# Substitutions in a minibinder against phosphohistidine phosphatase

The target was phosphohistidine phosphatase from the Terrabacteria group.

Target sequence: MRTIILLRHGKSSWSDPTLADLDRPLAPRGERASQRIAKYIRQKKIRPALVLCSPSLRTRQTLEAIESSLGKQSVIELEPQLYAASEGELLQRLQALPESVDSVMLIGHNPGLHELARTLASRGDELPQLEEKFPTGALATLVVDSESWAALGPGDAELVDYVVPRQLG

Starting binder sequence: SREEMYKVIRRFLEEGKRVREEEGISLIEAFLIVVKEFEKEDNDFSLMIVSDVFREVVLPEEKK

Here is the predicted structure of the unmutated complex.
Amino acid sequence: MRTIILLRHGKSSWSDPTLADLDRPLAPRGERASQRIAKYIRQKKIRPALVLCSPSLRTRQTLEAIESSLGKQSVIELEPQLYAASEGELLQRLQALPESVDSVMLIGHNPGLHELARTLASRGDELPQLEEKFPTGALATLVVDSESWAALGPGDAELVDYVVPRQLG
Amino acid sequence: SREEMYKVIRRFLEEGKRVREEEGISLIEAFLIVVKEFEKEDNDFSLMIVSDVFREVVLPEEKK
């Protein structure tokens, strides 16, 4: 069984408009949303074998907020390809995963994450909600049916969990 | 894509100039209002572009 977990970073801050985008941090609201997602990850025991995180400050801060909830076994890597990645680039990255990896979390950006989720997920009770939007801090879990990562393609996944920070207390 | 990037840049610059003229406010204030509109669209690609255009084009222009 192969699992893909998609996490969009929390809301970014514009309190300092002079920052390069790569260096733009989470807003206080985005930090709070990241903490709610961290709690959810802990409660649901979401523990990916591999975490690939975009190198931007806001995605790294989102990772920092959830890291202790992921358990001790996760391998965490900063992945430059995830910054501004298209759906196709994200899919190619997943297709290149070693078969020894059974679960991966991507911490990244829209529209690439949202488009990837919509392309891969063909079923699940929350599919209409996912198809409508993937806001900051959204977390989606996809279970894959393909024989390998290399064979991963459109419609090959079931959406088994979808949550947005607003739904969490 | 390069074409989508140019569409975002053009829109950002046009809307910022429009807000400045309509509201009679500073260049920086006008463009920050437009950034908030882009934030509502849930598109990080667009926001990445406008963030860098704001820093590299709008800020220097205010300073002359």
């Amino acid at each position: 069984m192969r699992t893909i977990i998609l996490l969009r970073h929390g809301k970014s801050s514009w309190s300092d408009p002079t920052l390069a985008d790569l260096d733009r941090p989470l807003a206080p609201r985005g930090e709070r949303a990241s903490q709610r997602i961290a709690k959810y990850i802990r409660q649901k025991k979401i523990r990916p074998a591999l975490v690939l995180c975009s190198p931007s400050l806001r995605t790294r801060q989102t990772l920092e907020a959830i890291e202790s909830s992921l358990g001790k076994q996760s391998v965490i890597e900063l992945e430059p390809q995830l910054y501004a990645a298209s759906e196709g680039e994200l899919l190619q990255r997943l297709q290149a995963l070693p078969e020894s990896v059974d679960s991966v979390m991507l911490i990244g950006h829209n529209p690439g994450l949202h488009e990837l989720a919509r392309t891969l997920a063909s079923r699940g009770d929350e599919l209409p909600q996912l198809e409508e939007k993937f806001p900051t801090g959204a977390l989606a879990t996809l279970v894959v049916d393909s024989e390998s990562w290399a064979a991963l393609g459109p419609g090959d996944a079931e959406l088994v969990d979808y949550v947005v920070p607003r739904q969490l207390g | 894509s390069r074409e989508e990037m140019y569409k975002v840049i053009r829109r950002f610059l046009e809307e910022g100039k429009r807000v400045r003229e309509e509201e009679g406010i500073s260049l920086i204030e006008a463009f920050l209002i437009v950034v908030k509109e882009f934030e509502k669209e849930d598109n990080d690609f667009s926001l990445m572009i406008v963030s860098d255009v704001f820093r590299e084009v709008v800020l220097p222009e205010e300073k002359k």

All the structures and outcomes described here were computed rather than measured.

## F45R

The first substitution, F45R in the binder's third helix, was favored by the calculation. Phe45 had rested against the target's Pro111 and shared a backbone hydrogen bond with its Asn110. Arginine kept both contacts and added a hydrogen bond to the backbone of target Ala84. That added reach may have outweighed the loss of a bond between binder Asp52 and the backbone of target Asp21. This variant became the baseline.

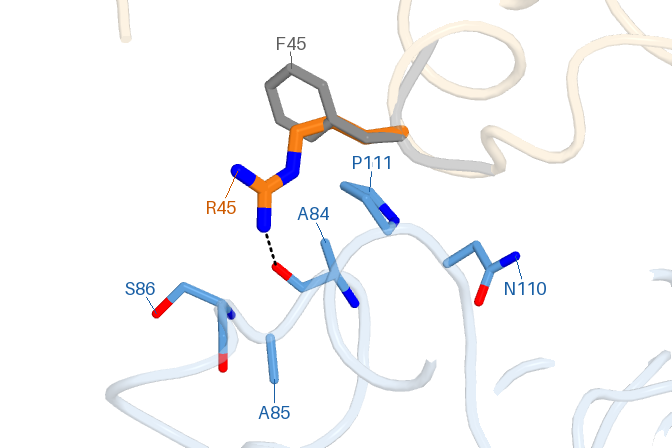
F45R is shown with the old side chain gray, the new one orange, and target residues including Ala84, Asn110 and Pro111 blue. The close-ups each come from a single predicted structure, whose polar contacts are dashed; some don't hold up in repeat predictions, and the text doesn't count them.

## E39D and L47S

The calculation disfavored E39D with L47S. In helix 2, the shorter Asp39 preserved glutamate's salt bridge to target Lys11 and gained packing and a hydrogen bond with target Trp14. In helix 3, Ser47 gave up leucine's glancing contact with the target's Trp14 and Asp21. These contacts did not clearly explain the setback, and neither substitution was kept.

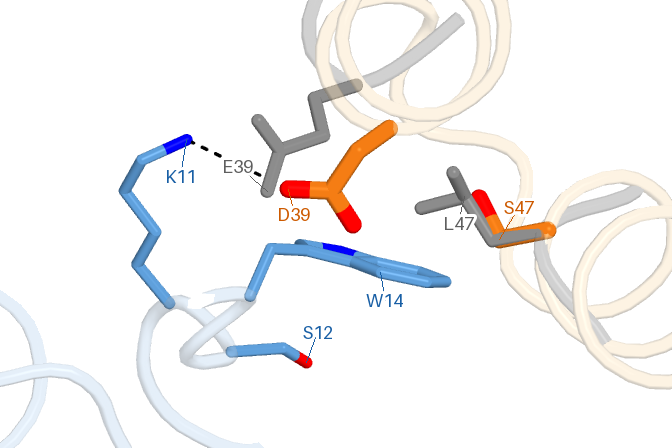
E39D and L47S appear with target Lys11, Ser12 and Trp14.

## N43S and S51L

Combining N43S with S51L was strongly disfavored, and the binder could not be placed reliably. In the baseline, its loop residue Asn43 only brushed the target, whereas Ser51 in helix 3 lay against target Trp14 and hydrogen-bonded to target Arg24. Position 51 seemed the likelier cause, though this pair alone could not show it.

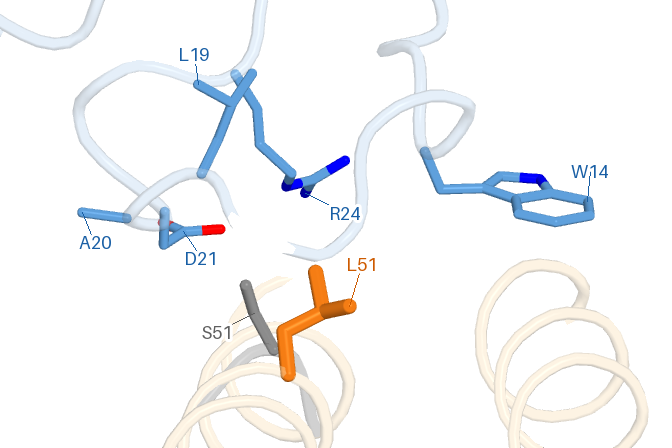
S51L is shown among target Trp14, Asp21 and Arg24.

## S51L

On its own, S51L was also strongly disfavored, again with no dependable model of the complex. Leucine was therefore enough to do the damage. It probably put a bulky hydrocarbon where the target's Arg24 needed a hydrogen-bond partner. The baseline kept serine.

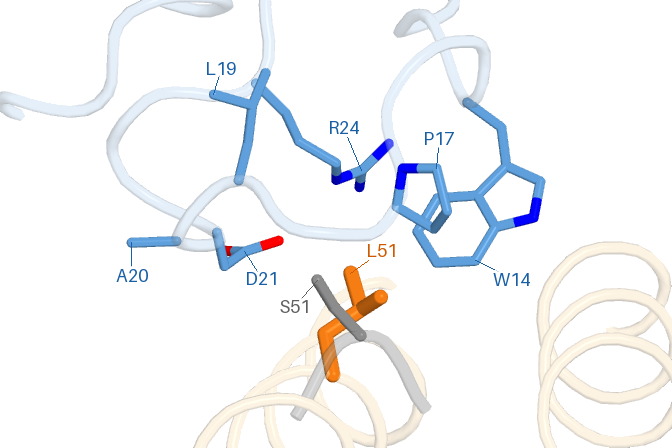
S51L appears with target Trp14, Pro17, Asp21 and Arg24.

## S46Y

The calculation was essentially indifferent to S46Y. Neither serine nor tyrosine at this helix 3 position made a lasting contact with the target, which plausibly explained why a large ring mattered so little. Binder Leu32 picked up contact with target Trp14, but the variant was not adopted.

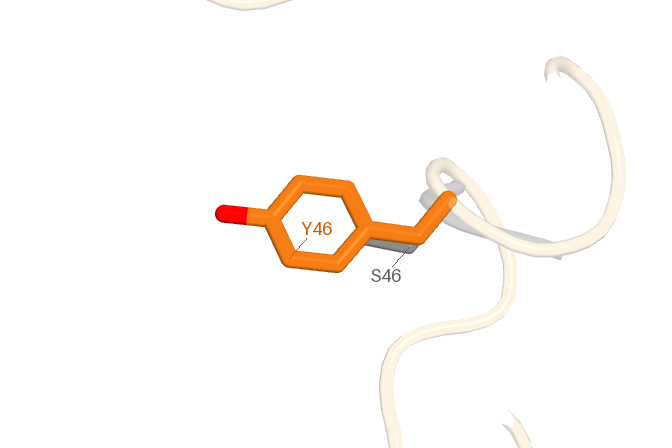
S46Y is shown with no target residue near enough to draw.

## V35E

V35E, in helix 2, was heavily disfavored and left the binder's placement uncertain. Valine had packed against the target's Trp14. Glutamate likely suited that aromatic surface poorly, because burying a carboxylate strips away water without supplying a compensating charge.

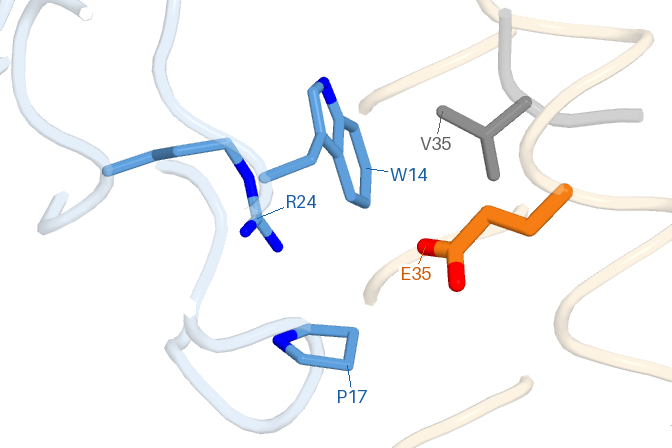
V35E is shown with target Trp14, Pro17 and Arg24.

## F54D

The calculation strongly disfavored F54D in helix 3 and gave no trustworthy binding arrangement. Phe54 had lain against target Pro17, a common pairing of an aromatic face with a proline ring. A short, charged aspartate presumably could not replace that nonpolar cover.

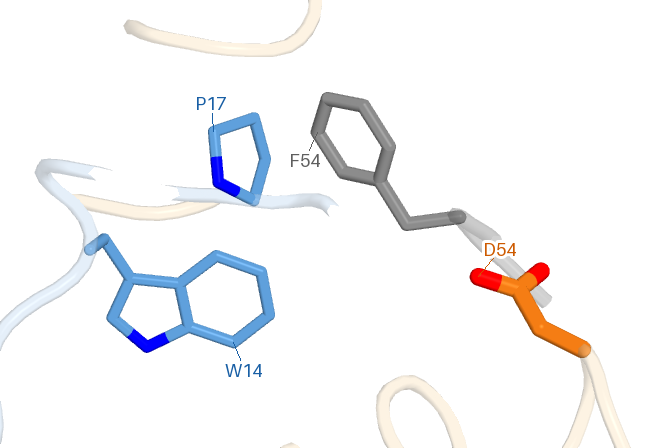
F54D is laid onto the earlier design's pose beside target Trp14 and Pro17.

## R55K

R55K, one step along the same helix, was disfavored. Arg55 had stretched across the target's Thr18, Leu19 and Ala20 and hydrogen-bonded to the Thr18 backbone. Lysine retained only the Ala20 contact. Since the charge was unchanged, arginine's broad, flat guanidinium group was probably what mattered. The baseline still carried only F45R.

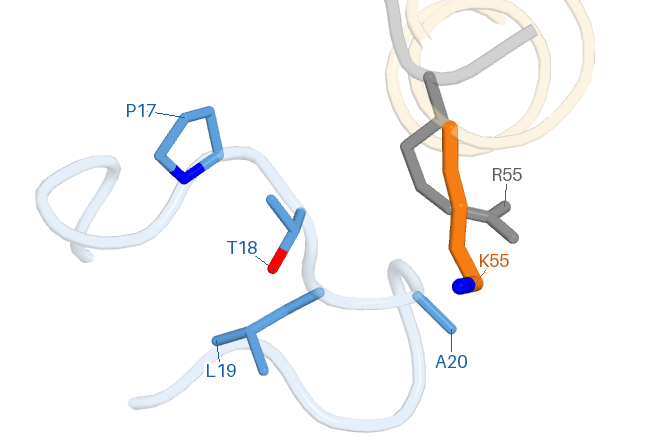
R55K appears alongside target Pro17, Thr18, Leu19 and Ala20.

## R20A and L59F

Together, R20A and L59F were favored by the calculation. Binder position 20, in helix 1, had no stable contact with the target before or after. In helix 3, Phe59 leaned on target Thr18 as leucine had, while binder Ser51 lost its packing against target Trp14. The contacts offered no clear explanation, and neither substitution could be credited alone. Both entered the baseline.

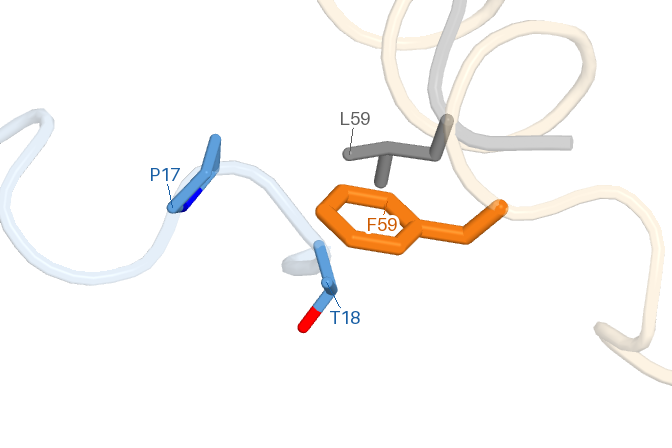
L59F is shown next to target Pro17 and Thr18.

## D44K and S51T

The variant carrying D44K and S51T was strongly disfavored, with no reliable complex predicted. Asp44, at the start of helix 3, had formed a salt bridge with target Arg8, hydrogen-bonded to target His9 and Asn110, and packed against target His109. Lysine would bring a positive charge into that basic pocket. Threonine might also have crowded position 51, where serine now bonded to the target's Arg24 and Leu19 backbone, so the blame could not be assigned.

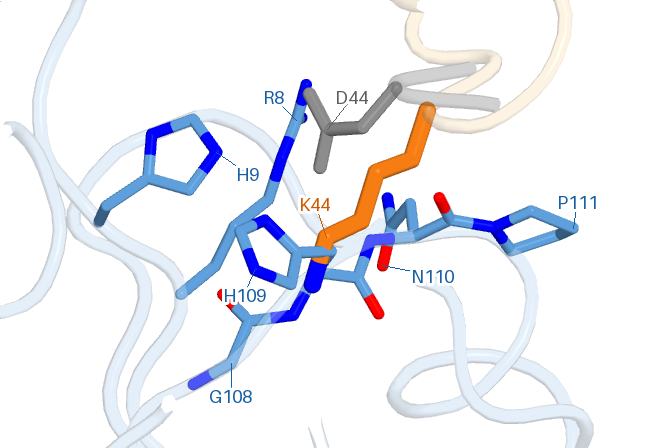
D44K is laid onto the earlier design's pose among target Arg8, His9, His109 and Asn110.

## V50I, S51N and F59L

The calculation favored V50I, S51N and F59L, all in helix 3. Asn51 kept serine's hydrogen bonds to the target's Arg24 and Leu19 backbone and its contact with Asp21, and it also reached target Trp14, as did binder Leu32. Ile50 lost valine's faint contact with that tryptophan, and the restored Leu59 still touched target Thr18. An amide may have filled the site around position 51 better while staying polar, but its contribution was not isolated. All three were carried forward.

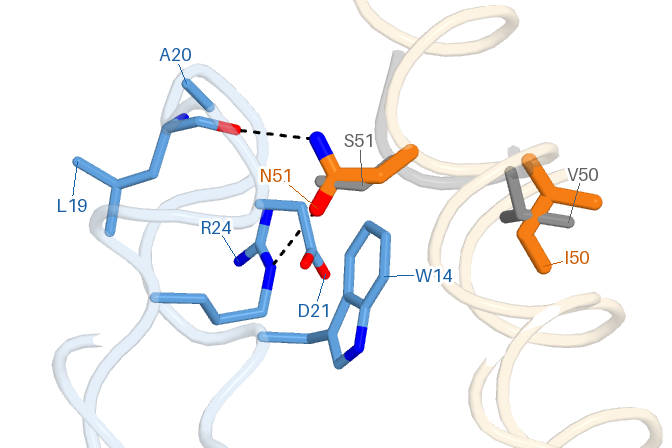
S51N and V50I appear with target Trp14, Leu19, Asp21 and Arg24.

## V35I, D44E and N51L

V35I, D44E and N51L were disfavored by a wide margin. Ile35 met target Trp14 as valine had. Glu44 retained aspartate's contacts and added others, including a salt bridge to target Arg58, although binder Asp42 lost its hold on target Asn110 and Pro135. Leu51 still packed against the target but forfeited asparagine's hydrogen bonds. Given the result for S51L alone, leucine was the leading suspect, and the effect of Glu44 remained unresolved.

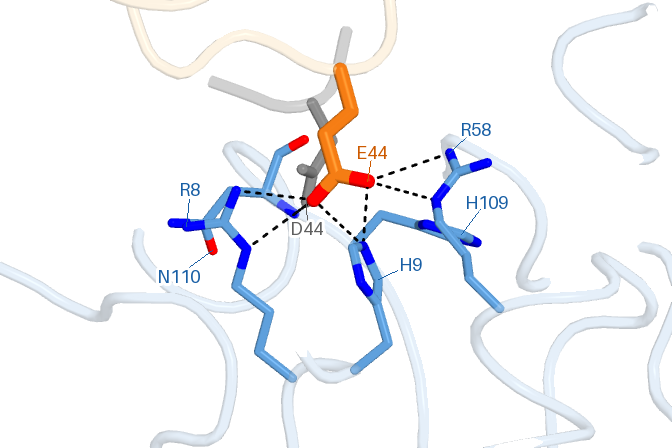
D44E is shown among target Arg8, His9, Arg58, His109 and Asn110.

## V35I, R45K and M48V

The calculation heavily disfavored V35I with R45K and M48V, finding no convincing placement. In the baseline, Val35 touched target Trp14, Arg45 retained only its backbone bond to target Asn110, and Met48 in helix 3 nestled among the target's Asp21, Tyr83, Ala84 and His109. A short, branched valine may have failed to fill methionine's space, though the other substitutions could have contributed.

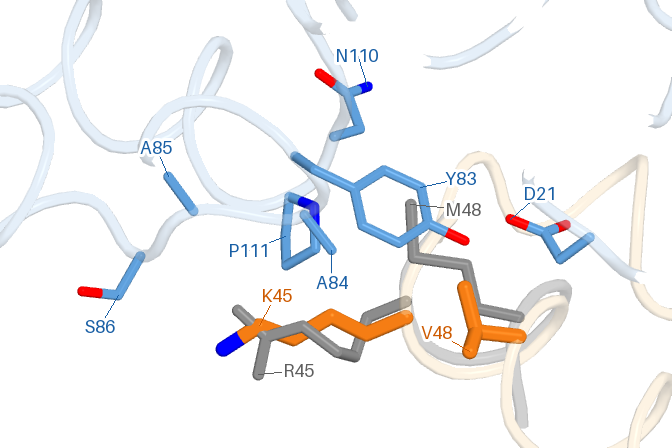
M48V and R45K appear with target Asp21, Tyr83, Ala84 and Asn110.

## E39Y, L47K and F54M

E39Y, L47K and F54M were strongly disfavored as a group, and the complex could not be modelled with confidence. Tyrosine removed the charge that had paired with target Lys11, lysine put a charge where leucine had grazed target Trp14, and methionine replaced the ring lying on target Trp14 and Pro17. Any of these could have hurt.

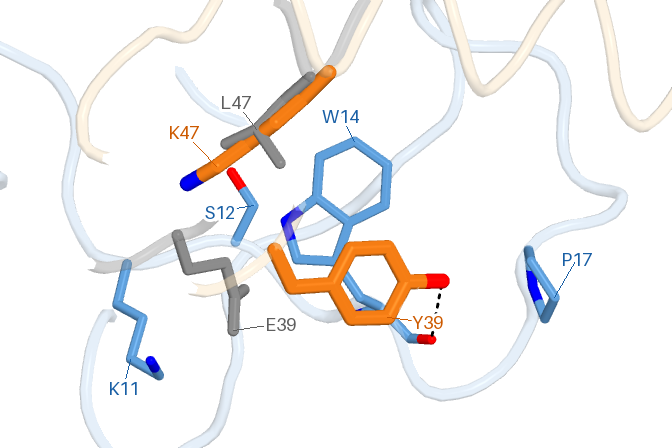
E39Y and L47K are shown with target Lys11, Trp14 and Pro17.

## E39Q, D44Y and L59H

Also strongly disfavored was the combination of E39Q, D44Y and L59H, which yielded no credible binding geometry. It removed acids paired with the target's Lys11 and Arg8 and made the side chain on target Thr18 more polar. Lost salt bridges and a bulky tyrosine in the pocket were plausible causes, but could not be separated.

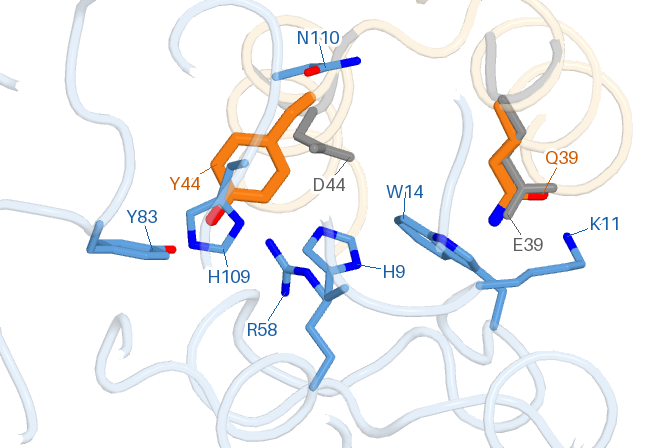
D44Y and E39Q are laid onto the earlier design's pose near target His9, Lys11, Arg58 and His109.

## E39K

The calculation strongly disfavored E39K. The salt bridge from Glu39 to target Lys11 disappeared, and the new lysine lay against target Trp14 instead. Binder Asp42 also lost contact with target Pro135. Trading an attractive charge pair for like charges probably cost far more than the new packing returned, and the baseline stood.

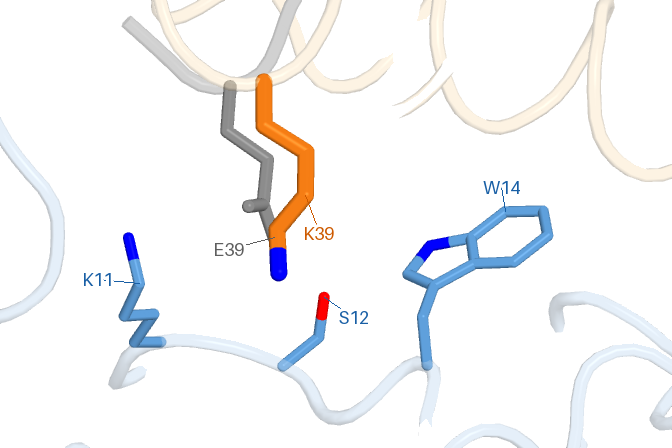
E39K appears with target Lys11, Ser12 and Trp14.

## R20A, F45R, V50I and S51N

The best design overall carried R20A, F45R, V50I and S51N, with position 59 back at leucine. It was strongly favored over the starting binder, and its interface was predicted with confidence.

Final binder sequence: SREEMYKVIRRFLEEGKRVAEEEGISLIEAFLIVVKEFEKEDNDRSLMIINDVFREVVLPEEKK

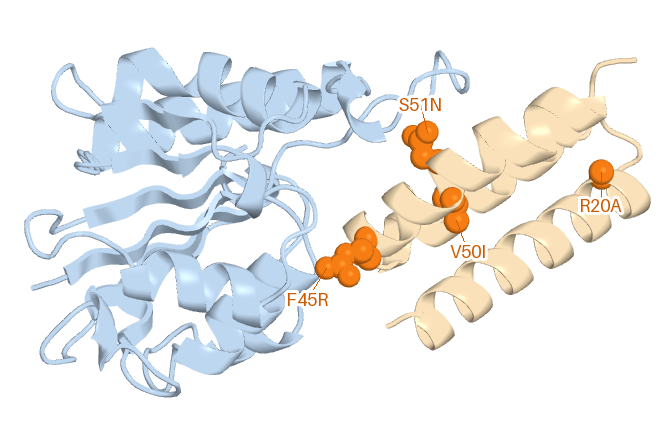
The final complex is shown with the target pale blue, the binder pale orange, and side chains that differ from the start as orange spheres.

The predictions favored binder acids facing the target's basic residues: Glu39 at Lys11, and Asp42 and Asp44 at Arg8. They favored nonpolar cover for target Trp14 and Pro17, supplied by binder Leu32, Val35 and Phe54, with Met48 reaching target Tyr83 and Leu59 resting on target Thr18. At binder position 51 they preferred a compact hydrogen-bonding side chain, serine or asparagine, for target Arg24. Arginine was favored over phenylalanine at binder position 45 and over lysine at 55.

The clearest things to avoid in the binder, according to the predictions, were a positive charge at 39, acids at 35 or 54, and a bulky nonpolar side chain such as leucine at 51.